# Swapping nanobody residues against a lipase helper protein

The target was the lipase helper protein of Limnohabitans sp. 2KL-1, possibly just one domain of it.

Target sequence: MSALQANLPAQVKAELDAPRQVLLLQHKVEQLREQGASDDEIYRLRAQTVNPEAAARLAELDREEAAWKNRIAQYQVARQQILQSGDSAAQQQAALQQLQMRQFSAQERPRLTAYEGP

Starting nanobody, numbered sequentially along the chain: QVQLQESGGGLVQAGGSLRLSCAASGHIGDKYVVGWFRQAPGKEREFVGAINFVVDSTSYADSVKDRFTISRDNAKNTVYLEMNNLKPEDTAVYYCAAYKYRRDSLYRESDFDYWGQGTQVTVSS

In silico complex, binder last:
Amino acid sequence: MSALQANLPAQVKAELDAPRQVLLLQHKVEQLREQGASDDEIYRLRAQTVNPEAAARLAELDREEAAWKNRIAQYQVARQQILQSGDSAAQQQAALQQLQMRQFSAQERPRLTAYEGP
Amino acid sequence: QVQLQESGGGLVQAGGSLRLSCAASGHIGDKYVVGWFRQAPGKEREFVGAINFVVDSTSYADSVKDRFTISRDNAKNTVYLEMNNLKPEDTAVYYCAAYKYRRDSLYRESDFDYWGQGTQVTVSS
């Protein structure tokens, strides 16, 4: 029984489902970011693990997700300010609709319900 | 917005082959996952397989592994499901589905945002 079965060599990676391999890579990336790894270090890991083109696509997706999280955080703050105003329920609903139309596209707006309470 | 249309379904004898096509309208760039699901009569819809454009990988359910192959044709914006050695148990409506890749996705039905209308595959014994 070889030592290759006790470690994670290329042979073991070939035996994993592709979704698990992708999730293991994402878990490693999260750990490195928690440890302060730079975007360049993350890129190099992804490029070596998959390929440079995949690493570029993943980096762009990371930037899009970070931008979305920031937009949602700003929306949640503005929404709370409107809901805590002294305005009527009708005035609050109109202000919320204007906020959503200003900050989000028609395609994006249905996603906002996931970030709203009752 | 992405719209998906399956084709290629039909009646086939056990042991036979079919190739399903999933044609996409709109932009399906290299940040998408395209998957195949199927629903047999009286059963829940189940995962068949997926092609992940972000990391250039394919994945299959155990029940179809080694018999089904997923491929794509970038020029035609089309994903294929090649089904070989078909069995009566493969009888189902087959759906293609897609979503823009998210790093925590596991190819669950709830991960897919866009769905085709489905195509019937019937495998006679």

Every structure and binding effect described here was computed, not measured.

## Trial 1: D30E, F53Q, D56W and T58M

In CDR1, D30 rested against target R57. In CDR2, F53 grazed that arginine, T58 brushed target A18, and D56 made a hydrogen bond to target N51 and a salt bridge to R57. The variant ranked far worse than the start and could not be placed reliably. Tryptophan may have been too bulky at 56, although no swap was isolated.

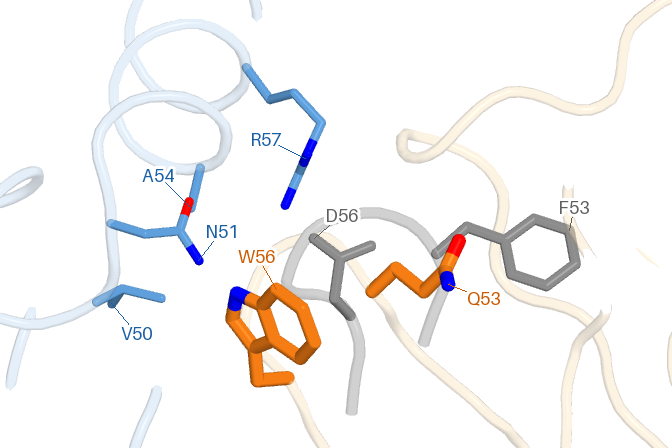
D56W and F53Q near target V50, N51, A54 and R57, with old side chains gray, new ones orange and target residues blue. Only one of the repeated predictions is pictured each time, with dashes for its possible hydrogen bonds; the text counts only contacts that most of the models share.

## Trial 2: V54R and Y107R

Binder V54 packed against target L58 and L61, with a backbone hydrogen bond to R57, while Y107 in CDR3 lay on target P19. Predicted binding was much weaker, and no dependable pose emerged. Both swaps put charge against nonpolar surface, a plausible cost.

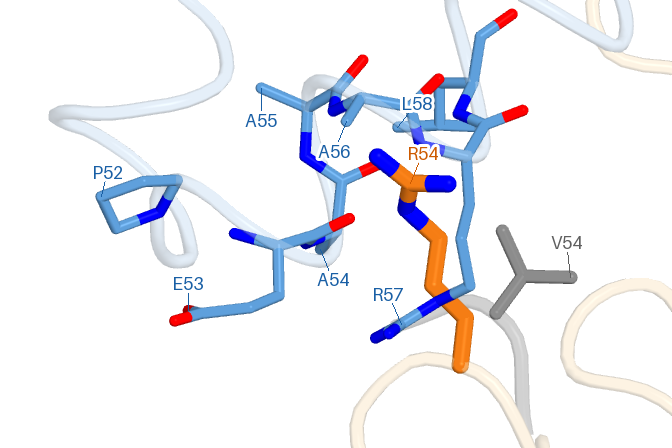
V54R laid onto the earlier pose, near target A54, R57 and L58.

## Trial 3: V54T, S105L and Y107W

Binder V54 and Y107 touched the target's leucine pair and P19 respectively, while S105 skimmed target L23. This combination ranked worse, with an uncertain pose. Threonine resembles valine in shape but carries a hydroxyl, which the leucines may have suited poorly. The larger residues in CDR3 could equally have been responsible.

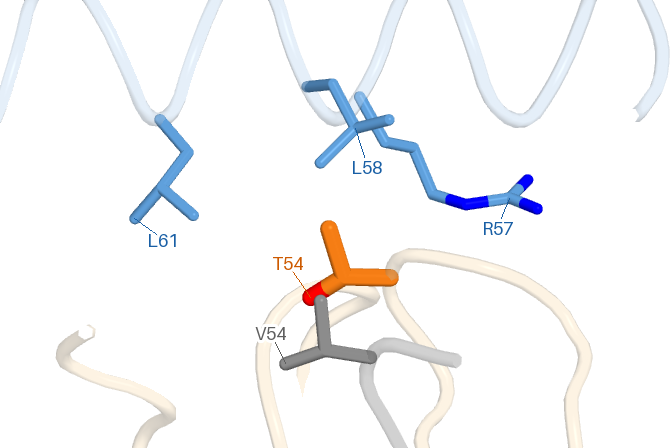
V54T beside target R57, L58 and L61.

## Trial 4: K31N, V55E, S57L and Y101K

Binder K31 packed on target E60 and L61 and formed salt bridges with E60 and E64. V55 touched target V22, S57 grazed A18, and Y101 covered V22, L58 and L61. The design was predicted to bind far more weakly and found no convincing position. Removing salt bridges while charging two hydrophobic contacts probably contributed.

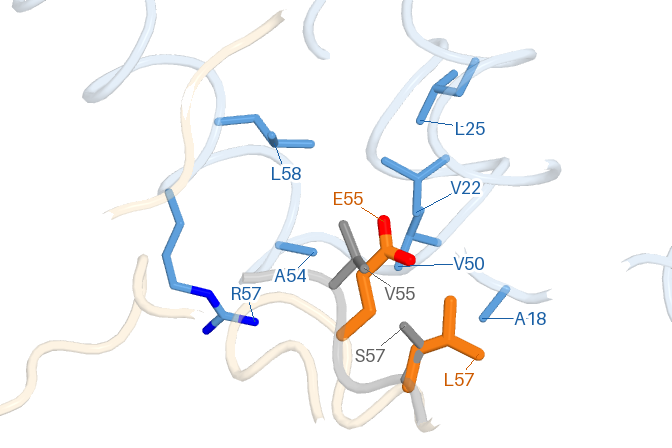
V55E and S57L laid onto the earlier pose, near target A18, V22 and L58.

## Trial 5: D30Y, V54Q, D56W and S105Y

Binder D30 and D56 both met target R57, V54 sat on the leucine pair, and S105 lightly touched target L23. The result ranked far below the start, without a trustworthy pose. Polar glutamine at 54 or the bulk of three new aromatic residues might explain it.

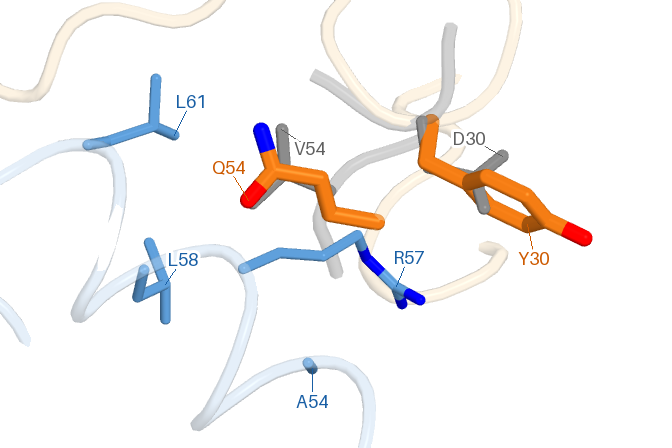
V54Q and D30Y laid onto the earlier pose, near target R57, L58 and L61.

## Trial 6: V54A and Y101R

Binder V54 and Y101 shared the patch formed by target L58 and L61, with Y101 also reaching V22. Predicted binding weakened sharply, leaving the pose unresolved. Alanine offers less nonpolar surface and arginine adds charge, so the patch probably lost its cover.

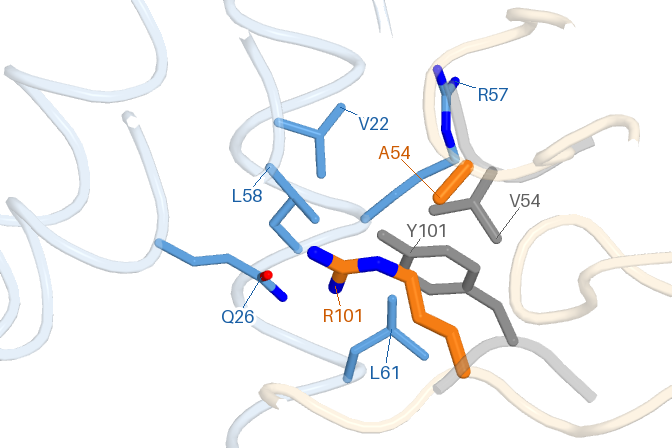
Y101R and V54A near target V22, L58 and L61.

## Trial 7: V55S, D56E, K100R and Y101L

Binder V55 and Y101 both touched target V22, D56 bonded to target N51 and R57, and K100 in CDR3 paired with target E64. The variant ranked far worse and lacked a reliable pose. Charges were preserved, which suggested lost packing at 55 or 101, though glutamate's extra length could also have mattered. The starting nanobody remained the best design so far.

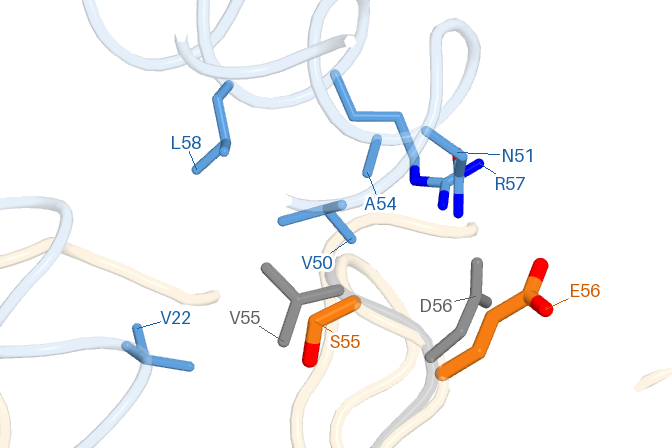
D56E and V55S laid onto the earlier pose, near target V22, N51 and R57.

## Trial 8: Y99F, K100R and D104P

In CDR3, Y99 had no steady target contact, K100 formed its salt bridge with target E64, and D104 just reached target L23. This variant ranked better, and all three swaps were carried forward.

F99 still made no steady contact, R100 kept the bridge, and P104 packed on L23. Binder V55, R103 and L106 gained packing on target L58, L61 and R20 respectively, while K31 and V54 lost theirs on L61. Proline is nonpolar and restricts the backbone, so it may have both suited L23 and steadied the loop.

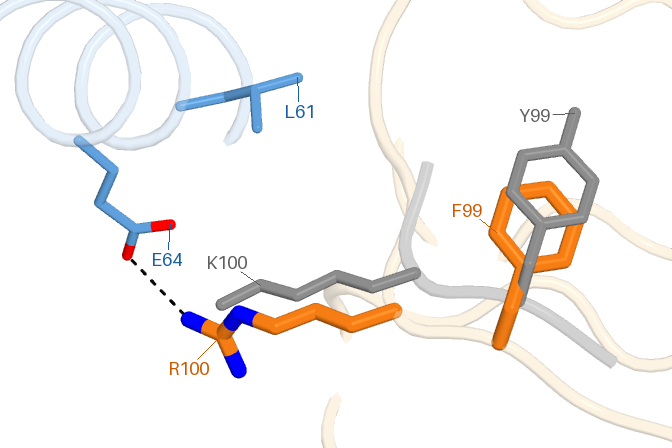
K100R and Y99F, with target L61 and E64.

## Trial 9: D56P and T58D

Binder D56 still bonded to target N51 and R57, and T58 brushed target A18. Against the new best design so far, the pair ranked far worse. P56 only grazed target V50, N51, A54 and R57, and D58 made no steady contact. Binder P104 and L106 also lost their packing on target L23 and R20. Proline gave up polar bonds without good packing in return, and may have distorted CDR2.

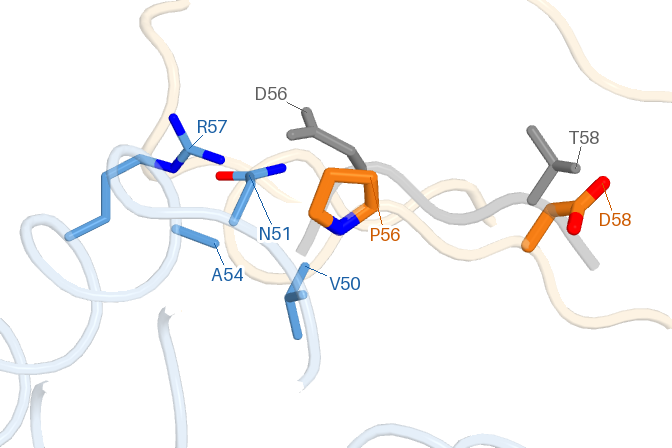
D56P and T58D, with target V50, N51, A54 and R57.

## Trial 10: D30S, R103L and P104D

Binder D30 rested on target R57 and P104 on L23. R103 packed on target Q26 and L61, hydrogen-bonded to Q26 and E65, and formed salt bridges with D62 and E65, though it lay near the positive R46. The variant was predicted to bind more weakly. S30 still touched R57, but L103 kept only packing on Q26, and D104 scarcely reached L23. Losses at either CDR3 position could have accounted for the decline.

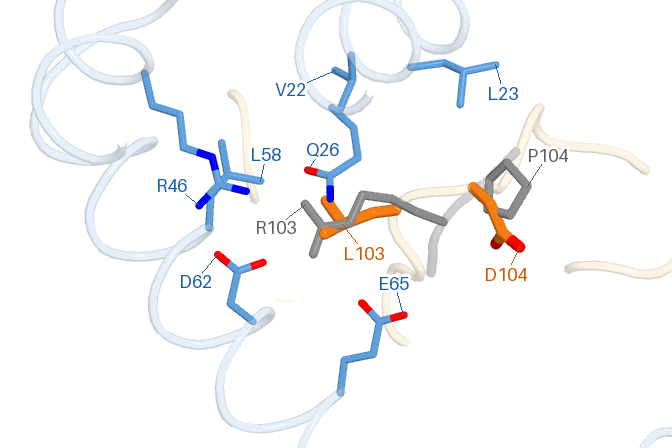
R103L and P104D near target L23, Q26, D62 and E65.

## Trial 11: D30W and R103K

Binder D30 touched only target R57, whereas R103 had its network around target Q26, L61, D62 and E65. Tighter binding was predicted, and this became the best design so far.

W30 spread across target R57, E60 and L61, while K103 made no steady contact. Binder K31 and V54 regained L61 and S59 picked up target P19, but K31 lost packing on E60 and Y101 on V22. Tryptophan's broad ring plausibly drove the gain, perhaps helped by relief of repulsion from target R46. Evidently the salt bridges at 103 were dispensable here.

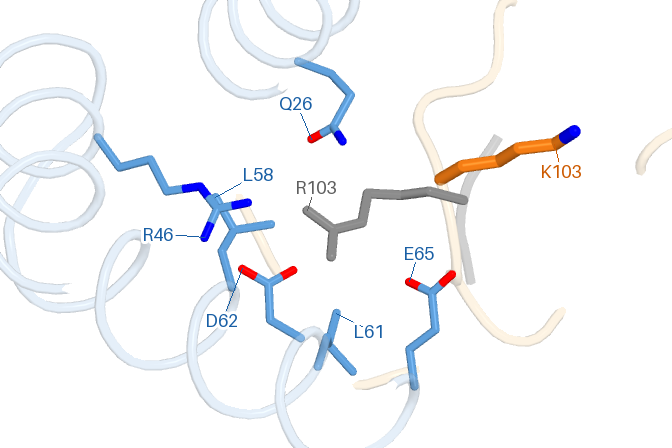
R103K near target Q26, R46, D62 and E65.

## Trial 12: D56G, P104R and Y107P

Binder D56 bonded to target N51 and R57, P104 now lay against V22, L23 and Q26, and Y107 covered P19. These swaps ranked far worse, and the pose became uncertain. Each removed a contacting side chain, and moving glycine and proline into or out of loops may also have changed their shapes.

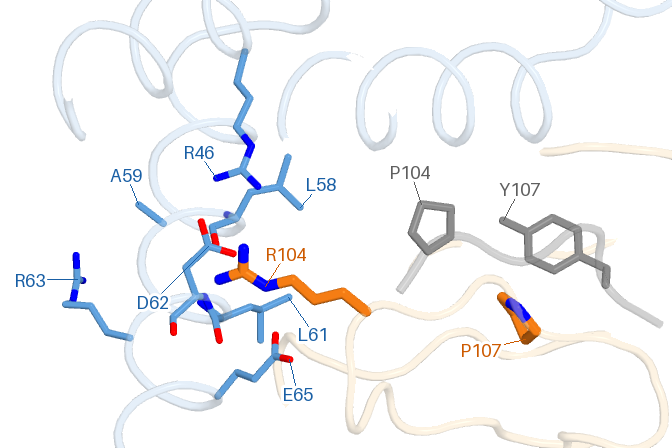
P104R and Y107P laid onto the earlier pose, with target residues including R46, L61, D62 and E65.

## Trial 13: D56Q, S57H, S59Q and R102S

In CDR2, D56 held its bonds to target N51 and R57, S57 grazed A18, and S59 touched P19. In CDR3, R102 sat near the like-charged target R111. The variant ranked better and replaced the best design so far.

Q56 packed on target E53 and A54, H57 on A18 and P19, and Q59 on P19, while S102 had no steady contact. Binder Y101 gained packing on target L58, and V54 lost its backbone bond to R57. Broader packing and less repulsion may have outweighed the lost bonds, so the salt bridge at 56 was not essential.

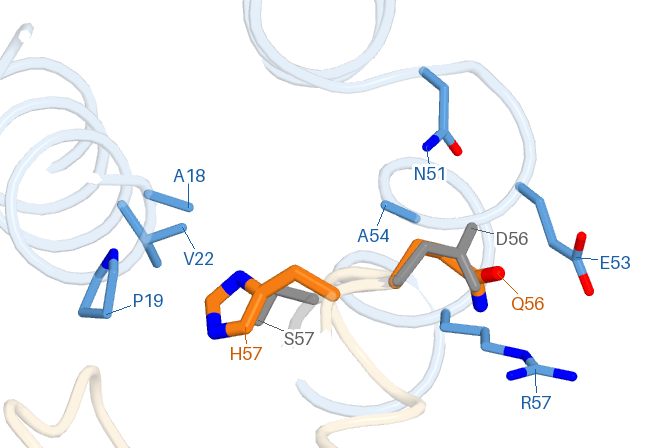
D56Q and S57H near target A18, P19, E53 and A54.

## Trial 14: W30Y, K31Y, H57W and R100Q

Binder W30 covered target R57, E60 and L61, and H57 lay on A18 and P19. K31 touched L61 and, like R100, formed a salt bridge with target E64. Predicted binding fell steeply, with no credible pose. Removing both of E64's positive partners was a likely cause, although altered ring sizes at 30 and 57 may have contributed.

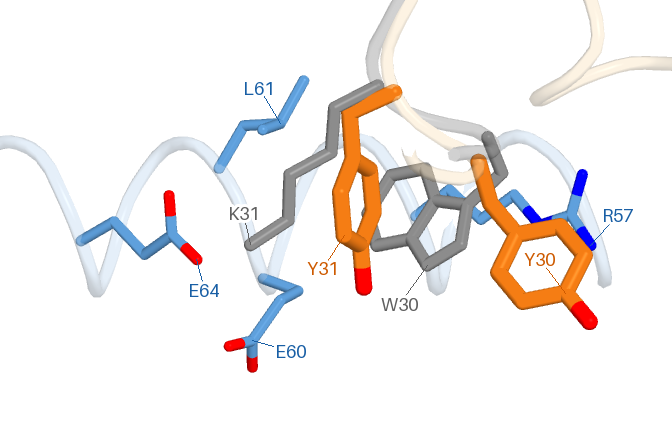
K31Y and W30Y laid onto the earlier pose, near target R57, E60, L61 and E64.

## Trial 15: R100L and L106P

Binder R100 paired with target E64, and L106 packed on target P19 and R20. The pair ranked far worse and could not be positioned with confidence. Leucine cannot form the salt bridge, and proline may have shortened the contact at 106 or bent CDR3.

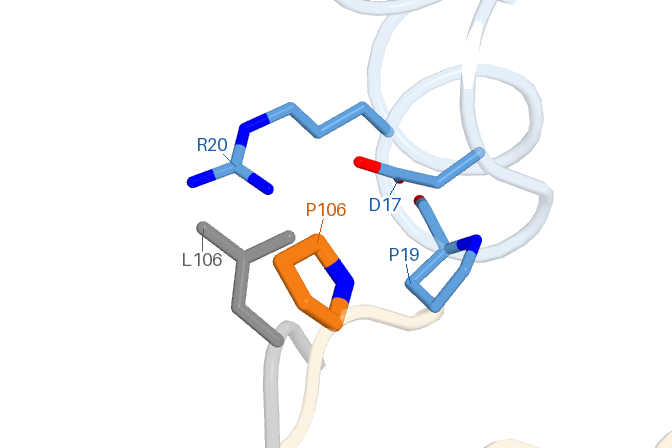
L106P laid onto the earlier pose, near target D17, P19 and R20.

## What this target wants from a binder

The best design overall came from trial 13. It ranked far better than the start, with a moderately confident predicted interface.

Final sequence: QVQLQESGGGLVQAGGSLRLSCAASGHIGWKYVVGWFRQAPGKEREFVGAINFVVQHTQYADSVKDRFTISRDNAKNTVYLEMNNLKPEDTAVYYCAAFRYSKPSLYRESDFDYWGQGTQVTVSS

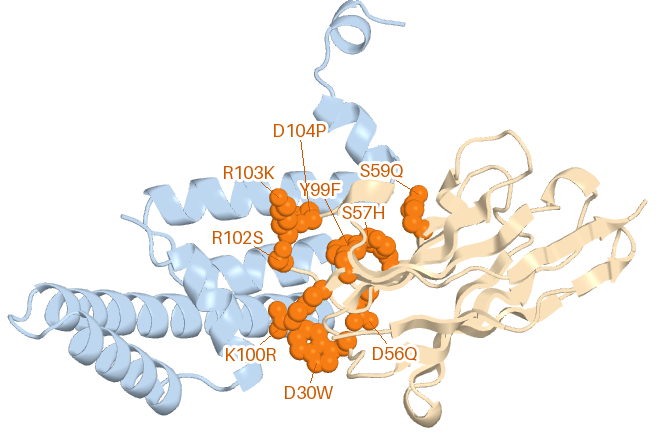
The final complex, with the target pale blue, the binder pale orange and side chains that differ from the start as orange spheres.

The predictions favored nonpolar cover for the target's helical patch of V22, L58 and L61, supplied by binder V54, V55 and Y101, with a large W30 alongside over target R57, E60 and L61. They also favored positive side chains at binder 31 and 100, facing target E64. Along target A18 to Q26, they favored packing from binder H57, Q59, P104, L106 and Y107. Neutral glutamine served at 56, and the salt bridges at 103 were optional.

The predictions argued against charged, polar or smaller replacements at 54, 55 and 101, loss of positive charge opposite E64, and proline at 56, 106 or 107. Because every trial combined swaps, these preferences remain inferences about individual positions.